# Mutating a nanobody against a Schistosomatidae fatty-acid binding protein

The target is a lipocalin/cytosolic fatty-acid binding domain-containing protein from Schistosomatidae.

Target sequence: MAELVGTWKFVESSNMDELFSELGAPKDVFHASLEYKPTLVISLGDNELHMKMITNTIETEQSYELGKEVEELTLDGRIVLAYVTVESDKKLVHIQRHGFSKTVITREVYDDILITTIKNQNQTATIKYQRV

Starting nanobody (both chains are numbered sequentially): EVQLVESGGGLVQPGRSLTLSCAASGFTVSTSALGWYRQAPGKQRELVAAIGGRMTAYADSVKGRFTISRDNAKNSIYLQMNSLRPEDTALYYCAKVDREFLVLDNPAYYDYWGQGTQVTVSS

Predicted structure:
Amino acid sequence: MAELVGTWKFVESSNMDELFSELGAPKDVFHASLEYKPTLVISLGDNELHMKMITNTIETEQSYELGKEVEELTLDGRIVLAYVTVESDKKLVHIQRHGFSKTVITREVYDDILITTIKNQNQTATIKYQRV
Amino acid sequence: EVQLVESGGGLVQPGRSLTLSCAASGFTVSTSALGWYRQAPGKQRELVAAIGGRMTAYADSVKGRFTISRDNAKNSIYLQMNSLRPEDTALYYCAKVDREFLVLDNPAYYDYWGQGTQVTVSS
Repeated sequence: MAELVGTWKFVESSNMDELFSELGAPKDVFHASLEYKPTLVISLGDNELHMKMITNTIETEQSYELGKEVEELTLDGRIVLAYVTVESDKKLVHIQRHGFSKTVITREVYDDILITTIKNQNQTATIKYQRV
Repeated sequence: EVQLVESGGGLVQPGRSLTLSCAASGFTVSTSALGWYRQAPGKQRELVAAIGGRMTAYADSVKGRFTISRDNAKNSIYLQMNSLRPEDTALYYCAKVDREFLVLDNPAYYDYWGQGTQVTVSS
């Protein structure tokens, strides 16, 4: 749990274009989404995960009651049903459901590196962040 | 029929506060993505704040001073504006998204707009 908490600066991503294509996102939407390259601020309290995303133009905040389904608006504009669990001090799982589509997001800490893995159907994308 | 009606605008002195309201009809705010936009004379419409699900978003220029909120029982969203500055002078609009994907800070992705409410900040 403690290892996930902190500020994480975007480093790089891979296969995001294929993931957005699999999700059915229009090209102008996924292009804009790729440009955000957010800094993540992760905090935790009272069975809630709080996540802030900071970009050069906007700042977003979301909260998730752990172990409960909540509505989430994604950066690319989908309203999804989110379910977040913290698996260990270093790992969380964040499931998003939208219609029949299911996206599994895993965030895992390796020292000062956070790896976010996003899987939907046949596509897996990764985003690497560095602890600040 | 989707309708958005803004209210609460007015003339205020710098440093003061104002609360804007947007009453929605024809849809449920609790399951929608909505935003506050503003347009100053001679400027393009710009995002102020957005809300959807458990997410809120703010433009850098208003972060820490403005708060968006939602009251599901009244089917309304609000914008609490604190520490107002002359640069906040604008026509403020409530807007609704009616599409699956969007770019949060691009007004072209918002499908319904209210008439706007004027906020003027001057000494």

All structures and binding outcomes here are computed predictions, and none has been measured in an experiment.

## Step 1: Ala57 to Arg and Tyr58 to Asn

What happens when Ala57 becomes Arg and Tyr58 becomes Asn in the binder's CDR2 loop?

Result: Predicted binding is greatly reduced, and the starting design stays. Ala57 originally rests against target Thr60, while Tyr58 forms a backbone hydrogen bond with target Glu59. The variant cannot be placed reliably on the target. A bulky arginine may disturb this close pairing with a target strand, but either mutation could be responsible.

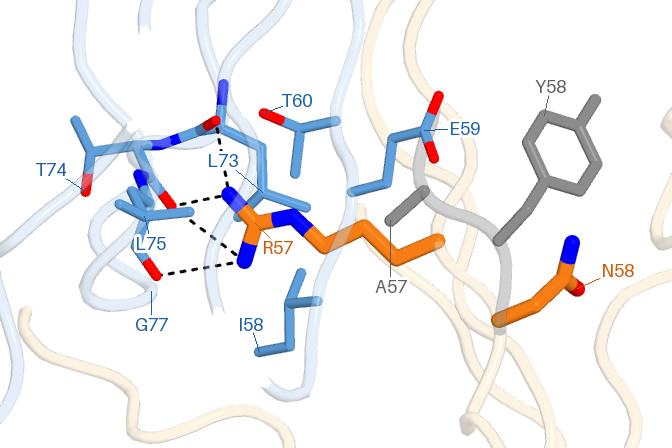
Ala57 to Arg and Tyr58 to Asn near target Glu59 and Thr60, with old side chains gray, new ones orange and target residues blue. In every panel, a dashed line is a polar contact in that particular model; the discussion ignores those that don't recur across predictions.

## Step 2: Glu100 to Asp and Tyr109 to Phe

How does the binder's CDR3 loop respond to Glu100 to Asp together with Tyr109 to Phe?

Result: The pair is predicted to be neutral and is not kept. The shorter Asp100 still touches target His98 but loses the hydrogen bond to it. Phe109, lacking a hydroxyl, gives up the hydrogen bond to target Asp28 while lying against Asp28 and Val29. Neither bond appears essential.

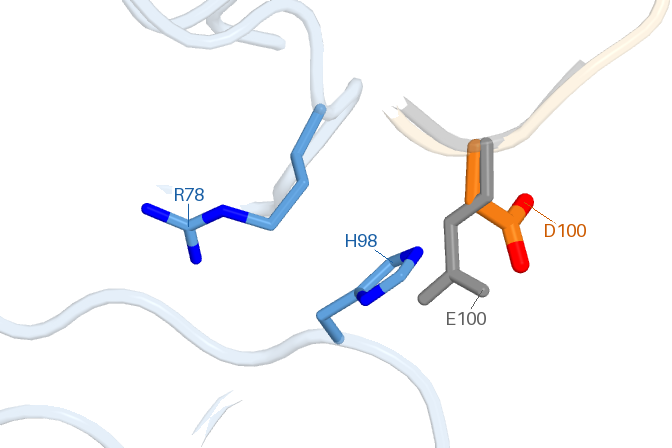
Glu100 to Asp beside target Arg78 and His98.

## Step 3: Ile51 to Leu

Does changing Ile51 to Leu in CDR2 matter?

Result: Predicted binding is essentially unchanged, so Ile51 stays. Both side chains only graze target Leu73, and rearranging a hydrophobic group with so little contact probably makes little difference to the interface.

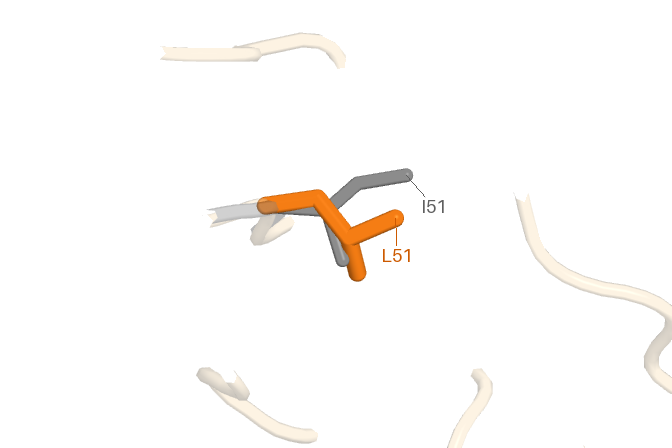
Ile51 to Leu in the binder, with no target residue near enough to show.

## Step 4: Thr31 to Ser and Val103 to Leu

What comes of pairing Thr31 to Ser in CDR1 with Val103 to Leu in CDR3?

Result: This is a poorer predicted binder than the starting design and is set aside. Leu103 meets the same target helix residues as valine, Val29 and Ala32, but binder Asp105 loses contact with target Ile58. Ser31 still brushes target Ile79 and no longer reaches Glu71. The larger leucine may nudge CDR3 out of place, although the two effects cannot be separated.

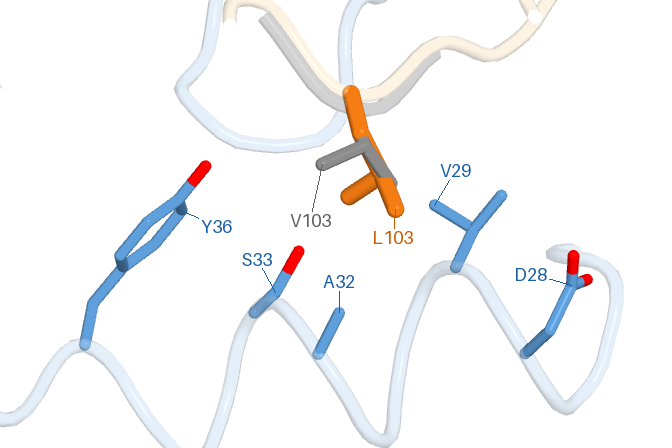
Val103 to Leu near target Val29, Ala32 and Tyr36.

## Step 5: Arg54 to Ser

What if Arg54 in CDR2 becomes Ser?

Result: The mutation is predicted to be beneficial, giving a new best design so far. Arginine hydrogen-bonds to target Ser63 and leans on Val70. Serine gives up those contacts, keeps the backbone pairing with target Glu71 and adds a hydrogen bond to that residue's backbone. A short polar side chain may secure the strand at less cost than immobilizing a long, flexible one.

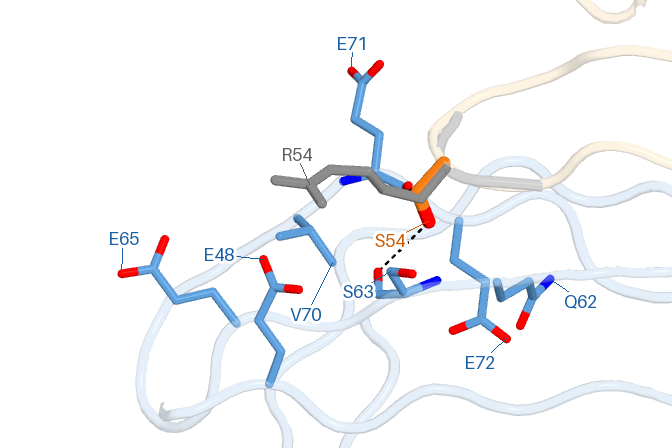
Arg54 to Ser beside target Ser63, Val70 and Glu71.

## Step 6: Thr31 to Ile and Phe101 to Thr

With Ser54 in place, how does the binder fare with Thr31 to Ile and Phe101 to Thr?

Result: It is expected to be a much weaker binder, and both mutations are dropped. The Phe101 ring normally nestles among target Gly24, Ala25, Pro26, Val29, Asp76 and Arg78, whereas Thr31 hardly reaches the target. No dependable complex is predicted for the variant. Losing the ring is the likelier cause, since threonine is too small to cover the same surface.

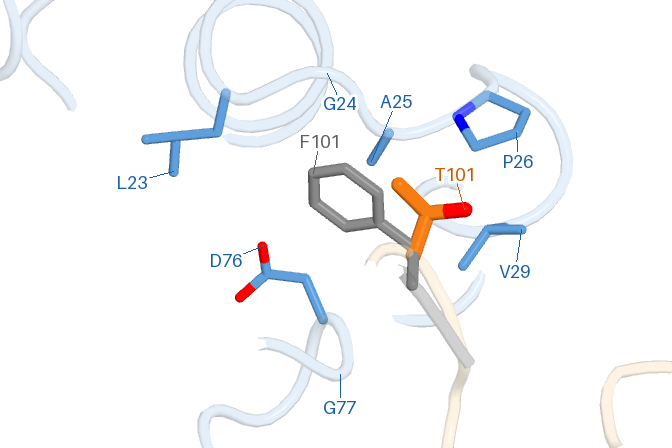
Phe101 to Thr among target Gly24, Pro26, Val29 and Asp76.

## Step 7: Gly52 to Val and Ser54 to Gln

What do Gly52 to Val and Ser54 to Gln do together in CDR2?

Result: Predicted binding is about level with the best design so far, which stays. Val52 reaches target Ile79, while Gln54 loses the hydrogen bonds to target Glu71. Elsewhere, binder Phe101 and Leu102 gain contacts with target Gly77, and Leu102 replaces Ala33 against target Leu73, but Phe101 leaves target Val29 and Asp76. The gains and losses plausibly cancel.

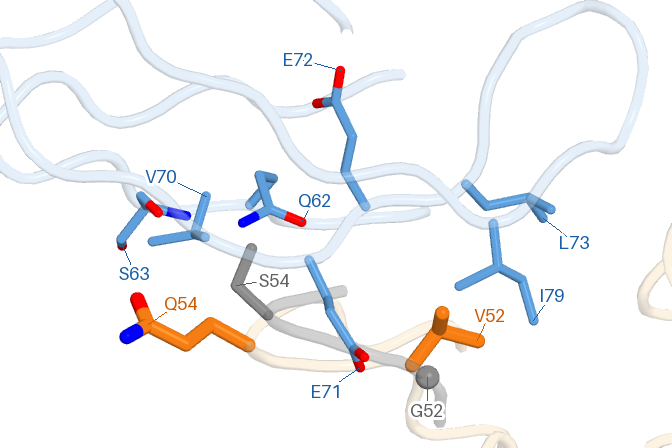
Gly52 to Val and Ser54 to Gln near target Glu71, Leu73 and Ile79.

## Step 8: Gly52 to Asp and Tyr58 to Phe

How about changing the binder's Gly52 to Asp and Tyr58 to Phe?

Result: The combination is predicted to be strongly deleterious and is discarded. Gly52 sits just within reach of target Leu73, and the variant has no trustworthy placement. Valine is tolerated at 52 in step 7, so a charge near hydrophobic Leu73 and Ile79 is a more plausible problem than size alone. A contribution from Phe58 cannot be excluded.

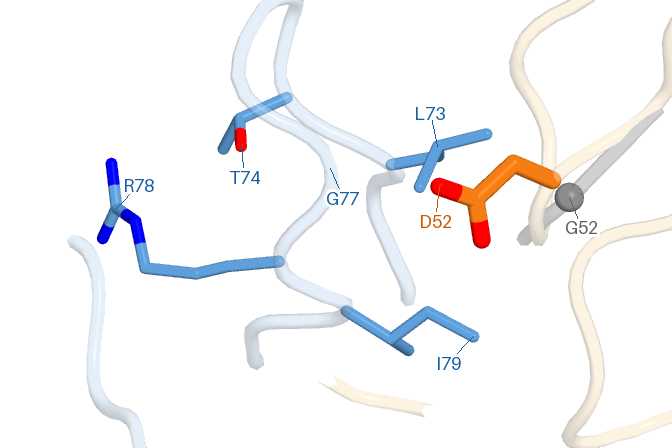
Gly52 to Asp, overlaid on the earlier design's pose, near target Leu73 and Ile79.

## Step 9: Leu102 to Gln

What is the effect of Leu102 to Gln in CDR3?

Result: It is expected neither to help nor to hurt, and Leu102 is retained. Both residues form a backbone hydrogen bond with target Asp76 and lie against Gly77. This position seems to work largely through its main chain, which a flexible polar residue can present equally well.

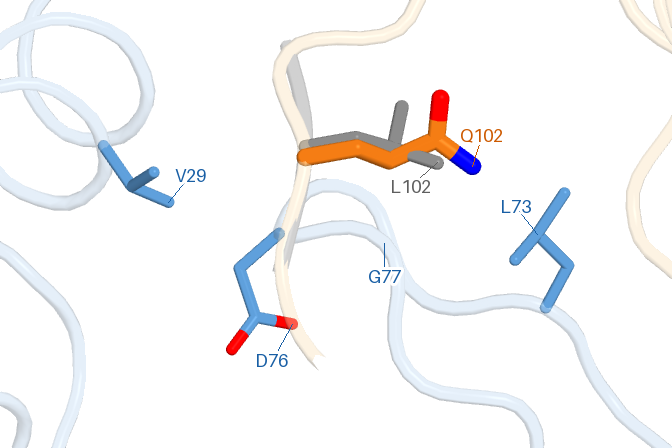
Leu102 to Gln beside target Asp76 and Gly77.

## Step 10: Ala33 to Ile and Met55 to Gly

What happens with Ala33 to Ile in CDR1 and Met55 to Gly in CDR2?

Result: Predicted binding is improved, and both mutations join Ser54 in the best design so far. Alanine touches only target Leu73, while isoleucine also spreads over Gly77, Arg78 and Ile79. Gly55 trades methionine's contacts with target Thr60, Gln62 and Leu73 for a backbone hydrogen bond to Gln62. Binder Leu104 now reaches Leu73 too. Hydrophobic bulk may be better placed at 33 than at 55, though this step alone cannot divide the credit.

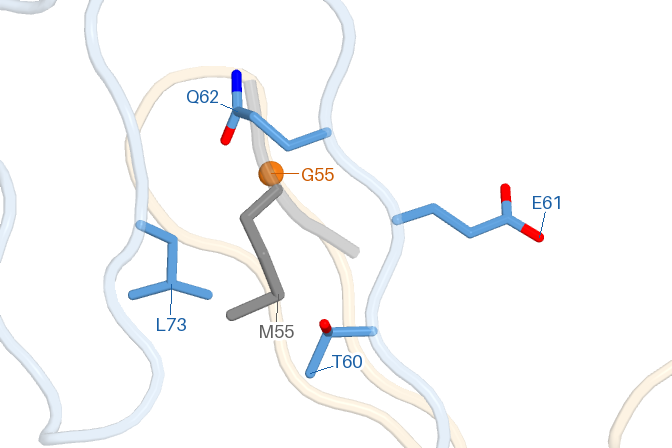
Met55 to Gly near target Thr60, Gln62 and Leu73.

## Step 11: Tyr109 to Phe

What does the binder's Tyr109 to Phe mutation do by itself?

Result: It is predicted to be neutral, so tyrosine stays. As in step 2, the hydrogen bond to target Asp28 disappears while the ring rests on Asp28 and Val29. The hydroxyl appears to add little, perhaps because water can satisfy the aspartate just as well.

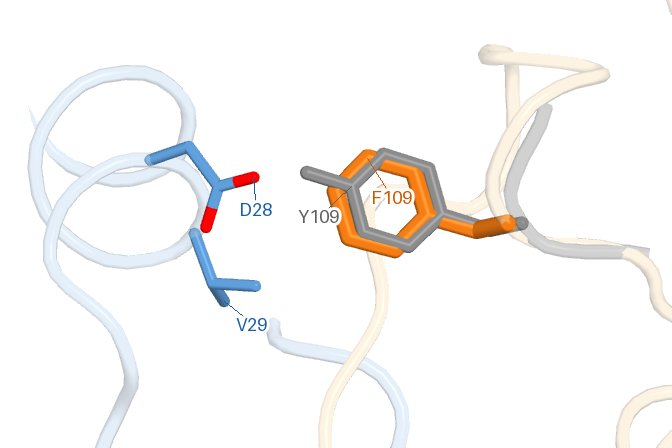
Tyr109 to Phe beside target Asp28 and Val29.

## Step 12: Gly55 to Met

What if the binder's Gly55 returns to Met while Ile33 remains?

Result: The reversal is expected to hurt, and Gly55 is kept. Methionine regains its old contacts and preserves the backbone bond to target Gln62. However, binder Ile33 loses target Gly77, Leu104 loses target Leu73, and Glu100 no longer hydrogen-bonds to target His98. Glycine itself is therefore favored alongside Ile33, possibly because it lets the other loops settle closer.

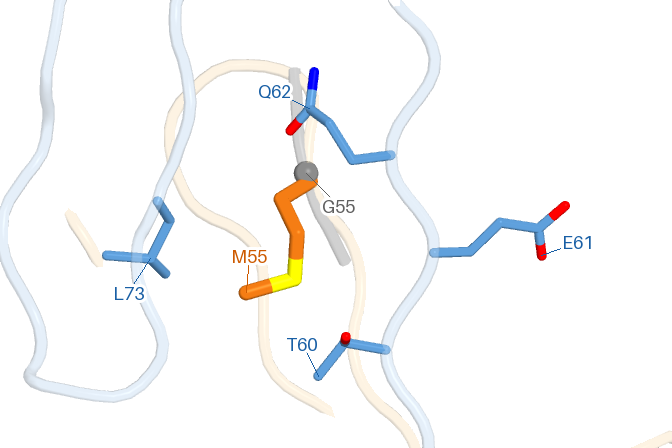
Gly55 to Met near target Thr60, Gln62 and Leu73.

## Step 13: Thr56 to Ser and Leu102 to Trp

How do Thr56 to Ser and Leu102 to Trp affect the binder?

Result: Predicted binding is reduced, so neither is carried forward. Ser56 maintains the backbone pairing with target Glu61. Trp102 reaches target Leu73 but loses the backbone bond to Asp76, while binder Ile33 and Leu104 lose target Gly77 and Leu73, respectively. The large ring is the likelier culprit, apparently gaining its contact at its neighbors' expense.

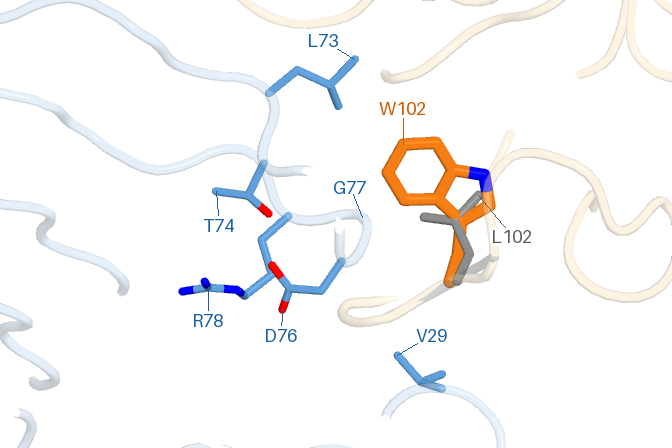
Leu102 to Trp near target Leu73, Asp76 and Gly77.

## Step 14: Leu104 to Lys

What follows from changing Leu104 to Lys in CDR3?

Result: The variant is a far poorer predicted binder, and Leu104 stays. Leucine sits against target Ile58 and Leu73, both hydrophobic. With lysine, the binder's position becomes uncertain, probably because burying a charged amine on this surface strips away its water without offering a partner.

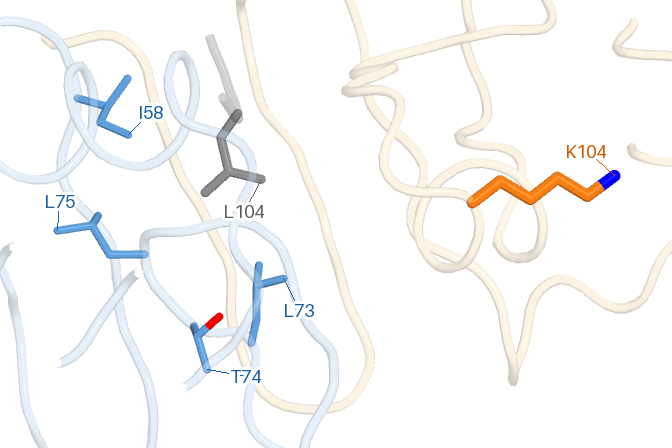
Leu104 to Lys, overlaid on the earlier design's pose, near target Ile58, Leu73 and Leu75.

## Step 15: Tyr58 to Val and Glu100 to Asp

How does the binder respond to Tyr58 to Val with Glu100 to Asp?

Result: It is expected to be a stronger binder and becomes the best design so far. Val58 keeps the backbone bond to target Glu59, and Asp100 this time retains the hydrogen bond to target His98. Binder Phe101 gains a backbone bond with target Gly77, while Lys63 fits less closely against target Glu59. The mutated residues' own contacts do not explain the gain. The neutral pair containing Asp100 in step 2 hints at a role for Val58, but the surrounding sequence differs.

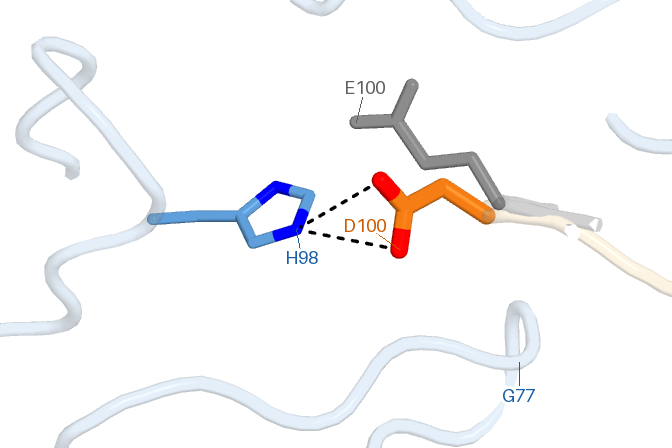
Glu100 to Asp beside target Gly77 and His98.

## Step 16: Gly55 to Ile and Ala59 to Leu

What do Gly55 to Ile and Ala59 to Leu bring to CDR2?

Result: Predicted binding falls sharply, and the pair is rejected. Ile55 touches target Gln62, Glu72 and Leu73 but loses the backbone bond to Gln62. Binder Ser54 loses its backbone pairing with target Glu71, Ile33 leaves target Gly77 and Arg78, and Asp60 approaches the similarly charged target Glu59. Leu59, like alanine, makes only glancing contact. Together with step 12, this suggests that bulk at 55 pries the interface apart.

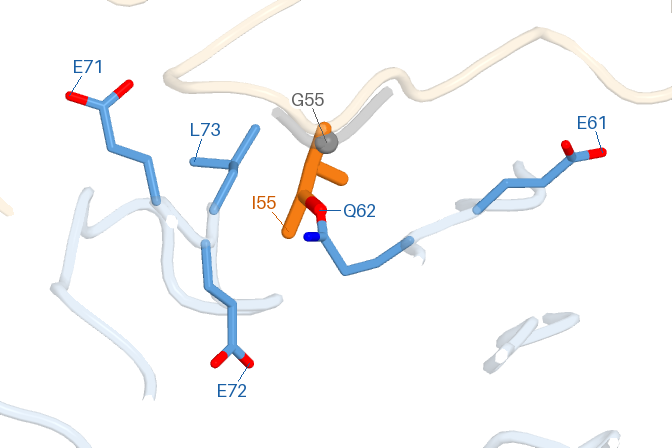
Gly55 to Ile near target Gln62, Glu72 and Leu73.

## Step 17: Ile33 to Asp and Leu104 to Val

What happens when the binder's Ile33 becomes Asp and Leu104 becomes Val?

Result: The mutations are predicted to be highly deleterious and are not adopted. Of isoleucine's target partners, Asp33 keeps only Ile79. The shorter Val104 loses target Ile58 and merely skims Tyr36 and Leu75. Hydrogen bonds from Asp100 to target His98 and from Phe101 to target Gly77 also vanish. Both mutations reduce hydrophobic contact, so both may contribute.

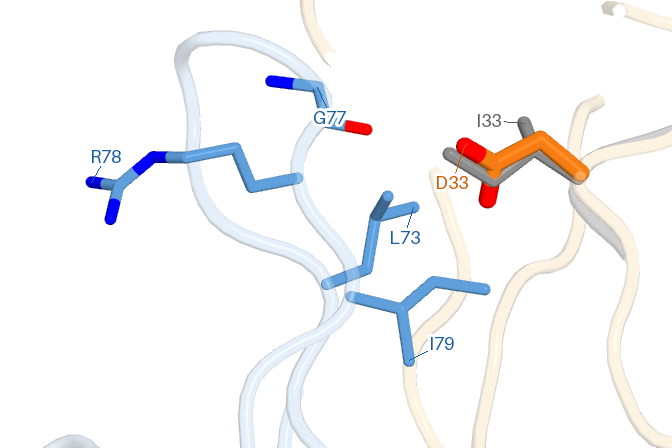
Ile33 to Asp near target Leu73, Gly77, Arg78 and Ile79.

## What this target wants from a binder

The best design overall comes from step 15 and is a far better predicted binder than the start, with a confidently modelled interface. It carries Ala33 to Ile, Arg54 to Ser, Met55 to Gly, Tyr58 to Val and Glu100 to Asp.

Final sequence: EVQLVESGGGLVQPGRSLTLSCAASGFTVSTSILGWYRQAPGKQRELVAAIGGSGTAVADSVKGRFTISRDNAKNSIYLQMNSLRPEDTALYYCAKVDRDFLVLDNPAYYDYWGQGTQVTVSS

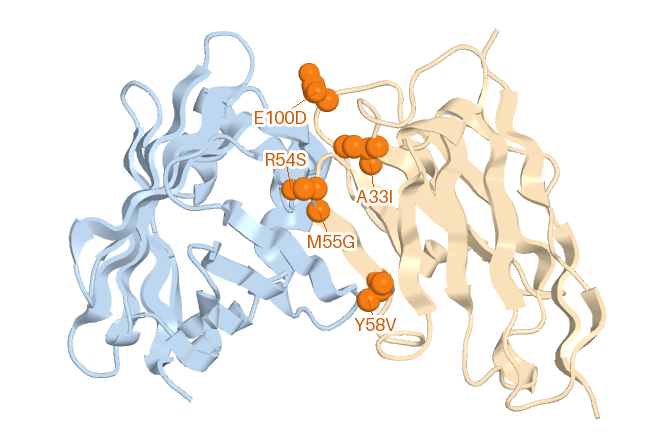
The final complex, with the target pale blue, the binder pale orange and side chains that differ from the start as orange spheres.

The predictions favor a CDR2 that lies close against the target's strands. Binder positions 54, 56 and 58 pair through their backbones with target Glu71, Glu61 and Glu59, supported by a salt bridge from framework Lys63 to Glu59. Small residues suit this stretch, particularly serine at 54 and, alongside Ile33, glycine at 55.

They also favor well-sized hydrophobic side chains: Ile33 against target Leu73 and Ile79, Phe101 between the target's Gly24 to Pro26 loop and Arg78, Val103 on the target helix, and Leu104 against target Ile58. Among these, only Leu104 is tested alone. There is more freedom at binder position 102, which accepts leucine or glutamine, and at 109, which accepts tyrosine or phenylalanine.

The clearest things to avoid, according to the predictions, are a positive charge at binder position 104 and bulk at 55. Paired mutations also argue against aspartate at 33 or 52, losing the ring at 101 and placing tryptophan at 102. On this target, a larger side chain's extra contacts tend not to improve predicted binding when they cost backbone hydrogen bonds or dislodge a neighboring loop.